# Side-chain changes in a minibinder against a Bradyrhizobium protein

The target was a pyridoxamine 5'-phosphate oxidase family protein from Bradyrhizobium.

Target sequence: MDKSGVAPWTTCSKLQIQALLDQHRTMRIATLRPDGWPQVTTVGYANEGFAIYFLCGKDSQKAFNLARDNRVSLAIDDDPSLVREITGLSIAAHADVVNDPLEWEKALNLLFQRYPEQKSMPDPLPTPANVRIFRLIPMVISLLDYSKGFGHTELFTC

Starting binder: SLSDKELREKVQFLIKKYGLDLTEEQEAKFVRGIGMLEHILPKGASKEDMERIGKVLFPDSPKVLAAYNKELEKVEKRLAQ

Predicted complex (target, then binder):
Amino acid sequence: MDKSGVAPWTTCSKLQIQALLDQHRTMRIATLRPDGWPQVTTVGYANEGFAIYFLCGKDSQKAFNLARDNRVSLAIDDDPSLVREITGLSIAAHADVVNDPLEWEKALNLLFQRYPEQKSMPDPLPTPANVRIFRLIPMVISLLDYSKGFGHTELFTC
Amino acid sequence: SLSDKELREKVQFLIKKYGLDLTEEQEAKFVRGIGMLEHILPKGASKEDMERIGKVLFPDSPKVLAAYNKELEKVEKRLAQ
């Protein structure tokens, strides 16, 4: 670790972080309300490597918050029965609106692959007229791994 | 830009106008593509990228791709004014 508490990237830590991203389907995402209060919601996500995508309604509070201030924090974790099995990620990122049609379609397909049960839902299918798709590129990742000690965390910058 | 209801109404009009016989999957892609023309193209996407997404959405449907490309031209002319 350097003087800021930042851990060096290793093959092992990169693989562990990638596995956590690949193995989950939901995250808790914190956005900033106009009054500065954080708003935390659970959303479905998909990823391609470390790039994370989610969508929300274009008129939702999340979309409004992000149009004003696109800084986010998110958590991806398990709820294991044993405390020593706690693993998870806390990630700081900027939520950028996907405005490229090819990236929009790719992100939607990644989300459908992560949530194949959506085909049996009655809701209208996503289009740019009803949803916003956001891309999140991690800036800072905190890796929680209690198998290495109670409360063990490692901080990585990207 | 069009609401979701207006977009779906426009798509039903276009399906009739161009005589398209779409599966449910093809119709969903057509709604998405027209939605991109109405909501993404005005935000600065290039004509080339909009042509590429048409081919991605309709790789085996030349009649649908042609209808999409005709609508692309109409939206571009509208935006150029």
């Amino acid at each position: 670790m350097d003087k800021s508490g930042v851990a060096p990237w290793t093959t092992c830590s990169k693989l562990q972080i990638q596995a956590l991203l690949d193995q989950h389907r939901t995250m808790r995402i914190a956005t900033l309300r106009p009054d500065g209060w954080p708003q935390v919601t659970t959303v479905g996500y998909a990823n391609e490597g470390f790039a994370i995508y989610f969508l929300c309604g274009k008129d939702s509070q999340k979309a409004f918050n992000l149009a004003r201030d696109n800084r986010v924090s998110l958590a991806i974790d398990d709820d294991p029965s044993l405390v020593r099995e706690i693993t998870g990620l806390s990630i700081a990122a900027h939520a950028d609106v996907v405005n490229d049609p090819l990236e929009w379609e790719k992100a939607l397909n990644l989300l459908f692959q992560r949530y194949p049960e959506q085909k049996s839902m009655p809701d209208p299918l996503p289009t740019p007229a009803n949803v916003r798709i956001f891309r999140l590129i991690p800036m800072v990742i905190s890796l929680l791994d209690y198998s290495k000690g109670f409360g063990h965390t490692e901080l990585f910058t990207c | 830009s069009l609401s979701d209801k207006e977009l779906r109404e426009k798509v039903q009009f276009l399906i009739k106008k161009y005589g398209l016989d779409l599966t449910e999957e093809q119709e969903a892609k057509f709604v998405r593509g027209i939605g991109m023309l109405e909501h993404i193209l005005p935000k600065g996407a290039s004509k080339e990228d909009m042509e590429r997404i048409g081919k991605v959405l309709f790789p085996d449907s030349p009649k649908v791709l042609a209808a999409y490309n005709k609508e692309l031209e109409k939206v571009e002319k509208r935006l150029a004014q």

All structures and binding outcomes here were computed, with no experimental measurements behind them.

## Round 1: Leu2 to Glu, Leu57 to Val

Binder Leu2, which grazed target Ala129, became Glu, and Leu57, which rested against target Glu105, became Val. Predicted affinity fell sharply from that of the starting design. No reliable binding pose emerged, and the effects of the two changes could not be separated.

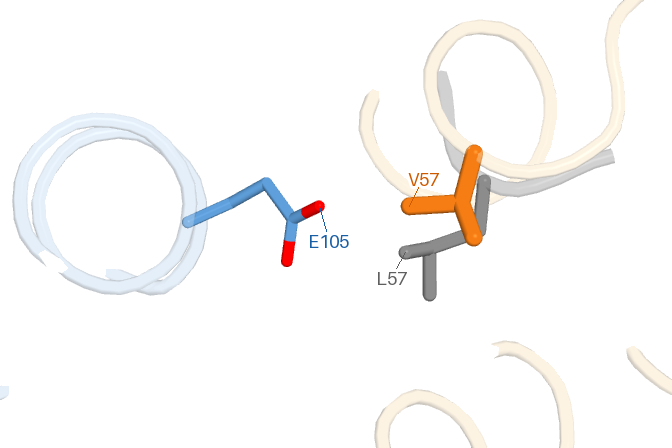
Leu57 to Val beside target Glu105, with the old side chain gray, the new one orange and the target blue. These views use one predicted model apiece and draw its polar contacts as dashes; a bond that most other predictions lack is treated as absent in the text.

## Round 2: Gly44 to Ala

Gly44, a binder loop residue without lasting target contact, became Ala. The variant was predicted to bind worse than the starting design. Ala44 reached target Asn99, but binder Arg32 and Met36 lost target Trp104 and Pro128, respectively, suggesting a shift in how the second helix sat.

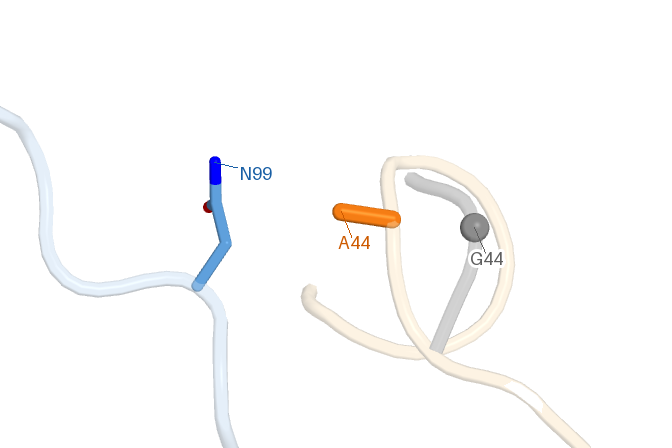
Gly44 to Ala, with target Asn99.

## Round 3: Gly35 to Asn, Met50 to Glu

Binder Gly35, at the edge of target Pro128, became Asn, while Met50, against target Pro101, became Glu. The pair was expected to reduce affinity greatly. The binder could not be placed with confidence, perhaps because of crowding at position 35 or a charge beside a nonpolar proline ring.

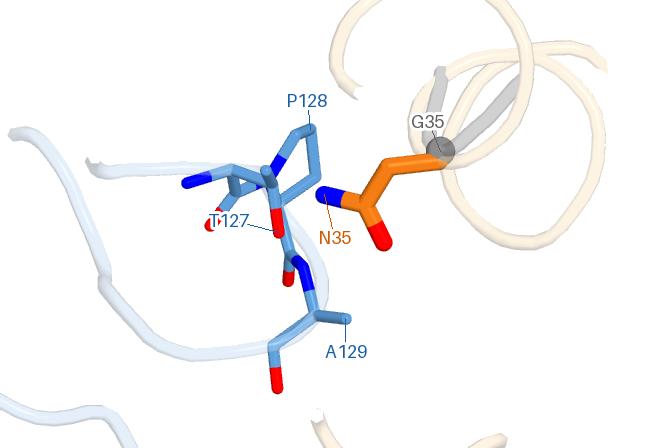
Gly35 to Asn, overlaid on the earlier pose, with target Thr127, Pro128 and Ala129.

## Round 4: Arg32 to Lys

Lys replaced binder Arg32, which lay against target Trp104 and Leu108 and formed a salt bridge with Glu105. This was predicted to weaken binding severely. No dependable pose remained although the charge was conserved, so arginine's reach and flat guanidinium group probably mattered.

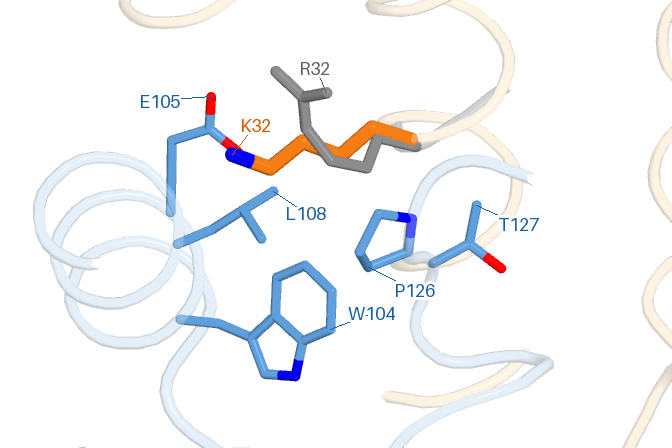
Arg32 to Lys, overlaid on the earlier pose, with target Trp104, Glu105 and Leu108.

## Round 5: Asp4 to Glu, His39 to Asn, Ile53 to Ala

Binder Asp4, hydrogen-bonded to target Asn130, became Glu. His39, on target Pro128 and Ala129, became Asn, and Ile53, spanning target Pro101, Leu102 and Glu105, became Ala. Predicted affinity fell. Glu4 hydrogen-bonded to target Thr127 and Asn130, but Asn39 kept only Pro128 and Ala53 only Pro101. Lost packing may have outweighed the polar gain.

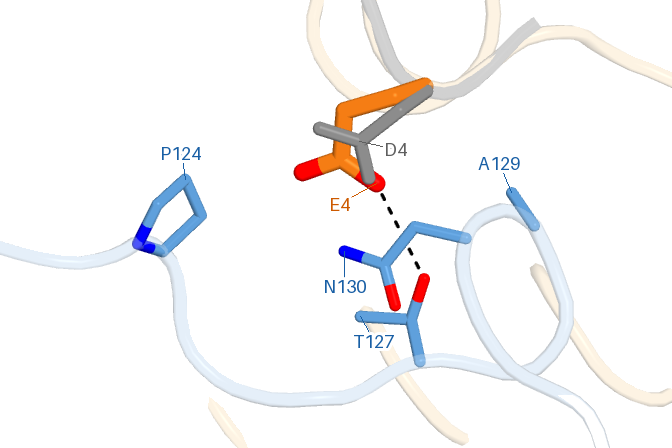
Asp4 to Glu, with target Pro124, Thr127, Ala129 and Asn130.

## Round 6: Ile53 to Val, Leu57 to Phe

In the binder's third helix, Ile53 became Val and Leu57 became Phe; both had touched target Glu105. The variant was far inferior by the score. Phe57 met target Pro101 and Glu105, whereas Val53 retained only Pro101. The binder's first helix also lost contacts, suggesting that the redistributed bulk had tilted the binder.

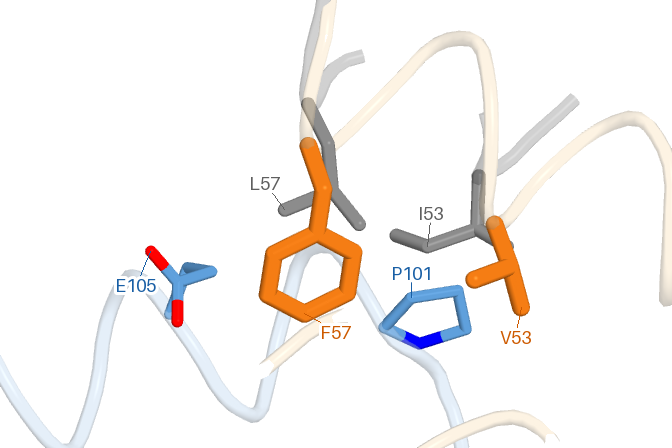
Ile53 to Val and Leu57 to Phe, with the old binder overlaid on the new pose beside target Pro101 and Glu105.

## Round 7: His39 to Phe, Lys43 to Pro, Ile53 to Lys

Binder His39 and Ile53, on target Pro128 and Pro101 respectively, became Phe and Lys. Lys43, touching target Asn99 near the like-charged Arg132, became Pro. Predicted affinity dropped steeply. No credible pose was found; added bulk, proline's backbone restriction or a partly buried charge could each have contributed.

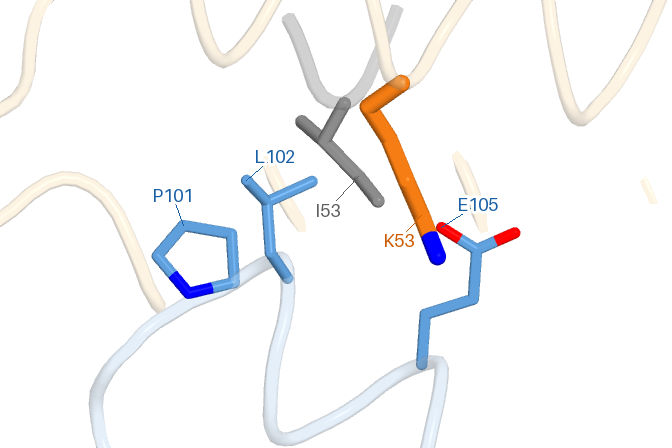
Ile53 to Lys, with target Pro101, Leu102 and Glu105.

## Round 8: His39 to Val, Leu41 to Tyr

Binder His39, against target Pro128 and Ala129, became Val, and Leu41, which had no persistent target contact, became Tyr. The variant was predicted to bind better and became the best design so far. Val39 kept both contacts, while Tyr41 stayed off the interface. A compact nonpolar residue plausibly suited this nonpolar patch, although neither change was tested alone.

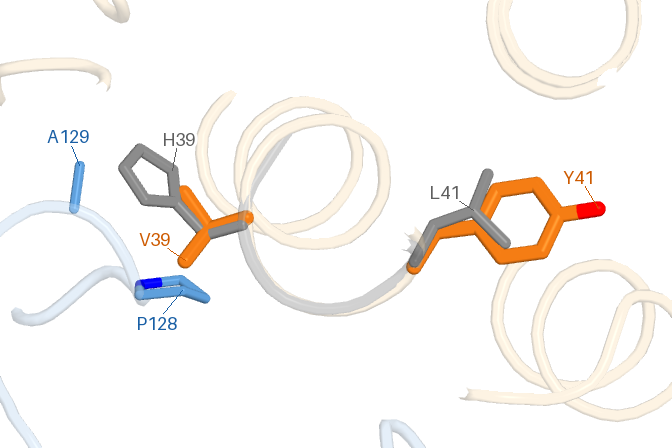
His39 to Val and Leu41 to Tyr, with target Pro128 and Ala129.

## Round 9: Leu2 to Ala, Val56 to Ser

With Val39 and Tyr41 carried forward, binder Leu2 became Ala and Val56 became Ser. The old residues had only brushed target Ala129 and Leu102, respectively. Binding was predicted to be much weaker. The pose became uncertain, which such marginal contacts did not explain.

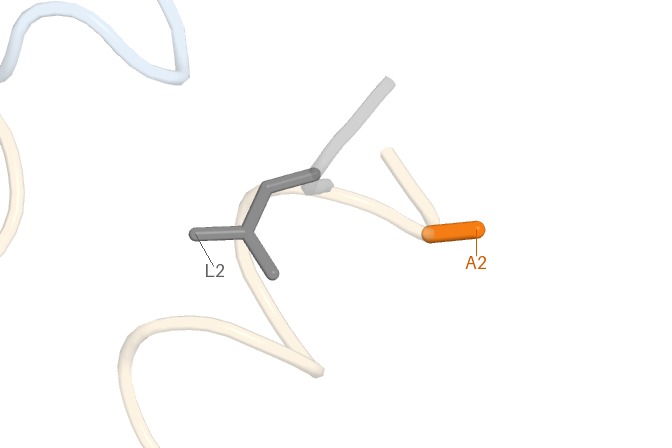
Leu2 to Ala, overlaid on the earlier pose, with no target residue close enough to draw.

## Round 10: Leu2 to Tyr

Binder Leu2, just within reach of target Ala129, was changed to Tyr. The variant was predicted to bind far worse than the best design so far. It gave no reliable pose, and the contacts offered no reason.

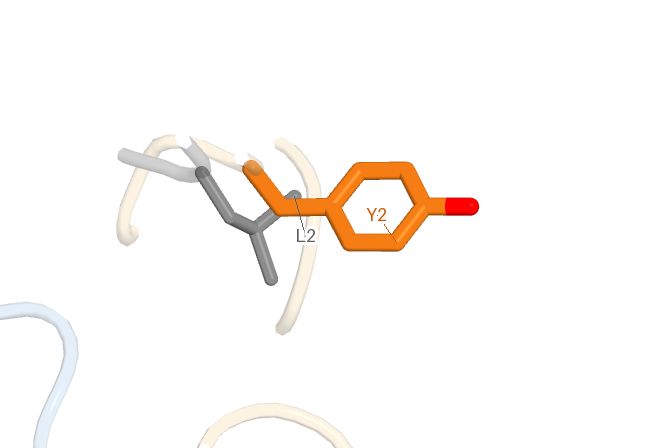
Leu2 to Tyr, with no target residue within drawing range.

## Round 11: Leu2 to Tyr, Met36 to Phe, Gly44 to Ala

Binder Met36, then against target Pro101, Trp104 and Glu105, became Phe, while the peripheral Leu2 and Gly44 became Tyr and Ala. Predicted affinity rose, and all three changes were carried forward.

Phe36 kept methionine's partners and added target Pro128. Ala44 met target Asn99, and Tyr2 skimmed target Lys58 and Ala129. Aromatic rings pack well against proline and tryptophan, and the other two changes had each scored worse alone. Phe36 was therefore a plausible contributor, but it was never isolated and the gain may have required the combination.

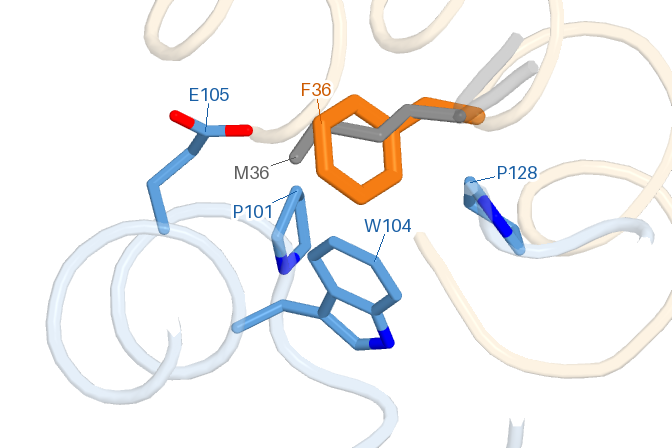
Met36 to Phe, with target Pro101, Trp104, Glu105 and Pro128.

## Round 12: Lys43 to Phe, Asp49 to Leu, Ile53 to Asn

Binder Lys43 and Asp49, near the like charges of target Arg132 and Asp100, became Phe and Leu. Ile53, still across target Pro101, Leu102 and Glu105, became Asn. Together these were expected to reduce affinity substantially. No trustworthy pose resulted; a polar residue at position 53 may have cost more than relieving repulsion gained.

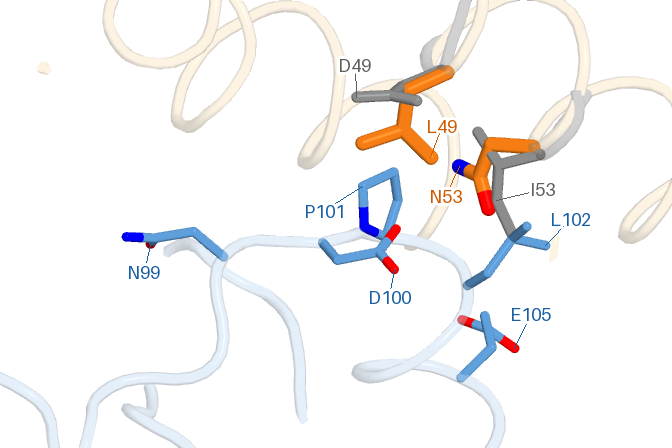
Ile53 to Asn and Asp49 to Leu, overlaid on the earlier pose, with target Asp100, Pro101, Leu102 and Glu105.

## Round 13: Val31 to Leu, Ile40 to Val, Ile53 to Val

Binder Val31, which grazed target Thr127, became Leu. Ile40, on target Pro128, and Ile53, on target Pro101, Leu102 and Glu105, both became Val. The variant was markedly inferior by the score. Leu31 settled against Thr127 and Val40 kept Pro128, but Val53 again lost Leu102 and Glu105, making that shortening a likely, though unproven, cause.

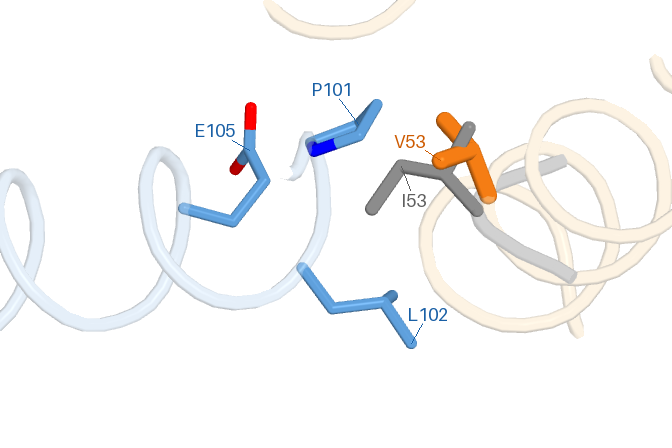
Ile53 to Val, with target Pro101, Leu102 and Glu105.

## Round 14: Asp49 to Gln

Binder Asp49, which touched target Pro101 close to the negatively charged Asp100, became Gln. The change was predicted to strengthen binding and was kept. Gln49 preserved the Pro101 contact, so its neutral amide most likely helped by removing charge repulsion.

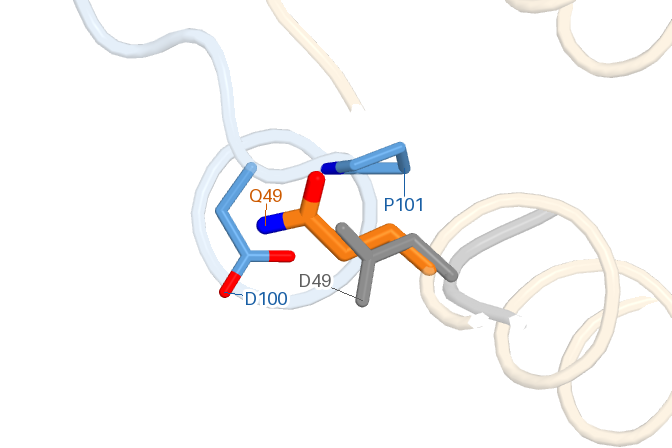
Asp49 to Gln, with target Asp100 and Pro101.

## Round 15: Arg8 to Asn

Asn replaced binder Arg8, which hydrogen-bonded to the backbone of target Leu125. Predicted affinity was essentially unchanged, and the best design so far retained Arg8. Asn8 made no lasting target contact, implying that the hydrogen bond had contributed little.

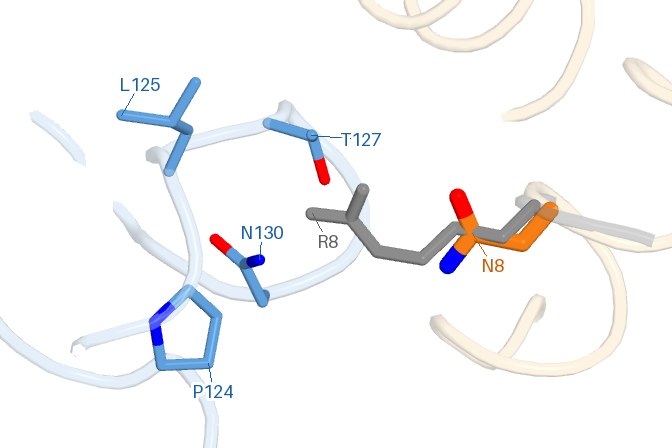
Arg8 to Asn, with target Pro124, Leu125, Thr127 and Asn130.

## Round 16: Val39 to Tyr, Gln49 to Trp, Leu57 to Lys

Binder Val39, on target Pro128 and Ala129, became Tyr. Gln49, on target Pro101, became Trp, and Leu57, on target Glu105, became Lys. The variant was predicted to bind much worse. Its placement was unresolved, possibly because the large rings crowded the interface or leucine's packing was lost.

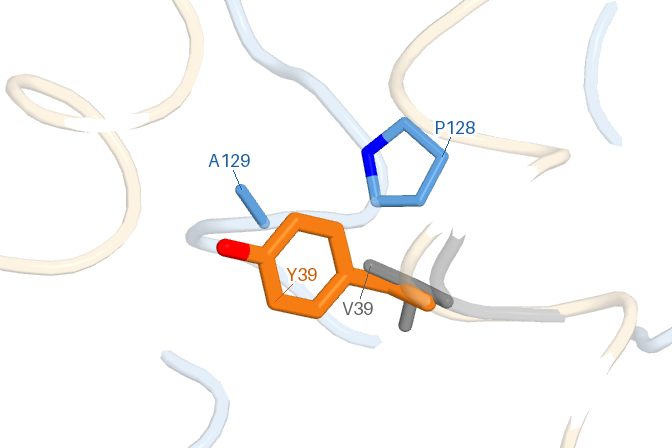
Val39 to Tyr, with target Pro128 and Ala129.

## The final design and what the predictions favored

The best design overall came from round 14 and was predicted to bind far better than the start, with a confidently modelled interface. It carried Leu2 to Tyr, Met36 to Phe, His39 to Val, Leu41 to Tyr, Gly44 to Ala and Asp49 to Gln.

Final binder: SYSDKELREKVQFLIKKYGLDLTEEQEAKFVRGIGFLEVIYPKAASKEQMERIGKVLFPDSPKVLAAYNKELEKVEKRLAQ

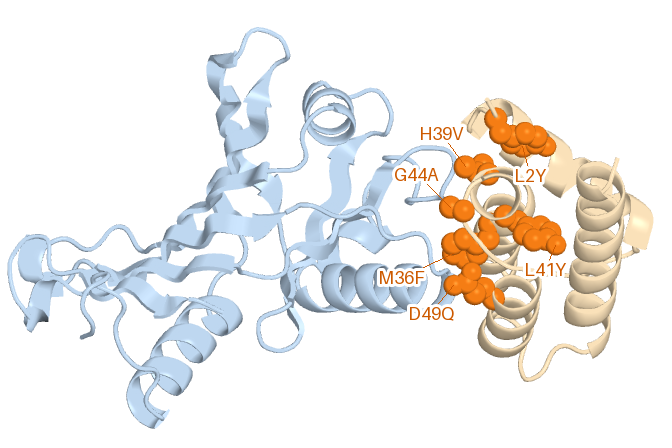
The final complex, with the target pale blue, the binder pale orange and side chains differing from the start as orange spheres.

The predictions favored closely fitted nonpolar packing across the target's Pro101 to Leu108 helix and Thr127 to Asn130 loop. On the binder's second helix, this meant an aromatic Phe36 bridging target Pro101, Trp104 and Pro128, with a compact Val39 on Pro128 and Ala129. Binder position 32 called for Arg at target Glu105, where Lys was no substitute. On the third helix, Ile53 covered target Pro101, Leu102 and Glu105, and neutral Gln49 was preferred to an acid beside target Asp100. Binder Asp4 supplied hydrogen bonds to target Thr127 and Asn130, whereas the bond from binder Arg8 appeared dispensable.

The predictions disfavored every variant with a smaller, polar or charged residue at binder position 53, Phe or Tyr at 39, or a replacement for Leu57, although these always came with other changes. Tyr2 and Ala44 appeared in an improved design only together with Phe36, so the predictions gave no support for using either alone.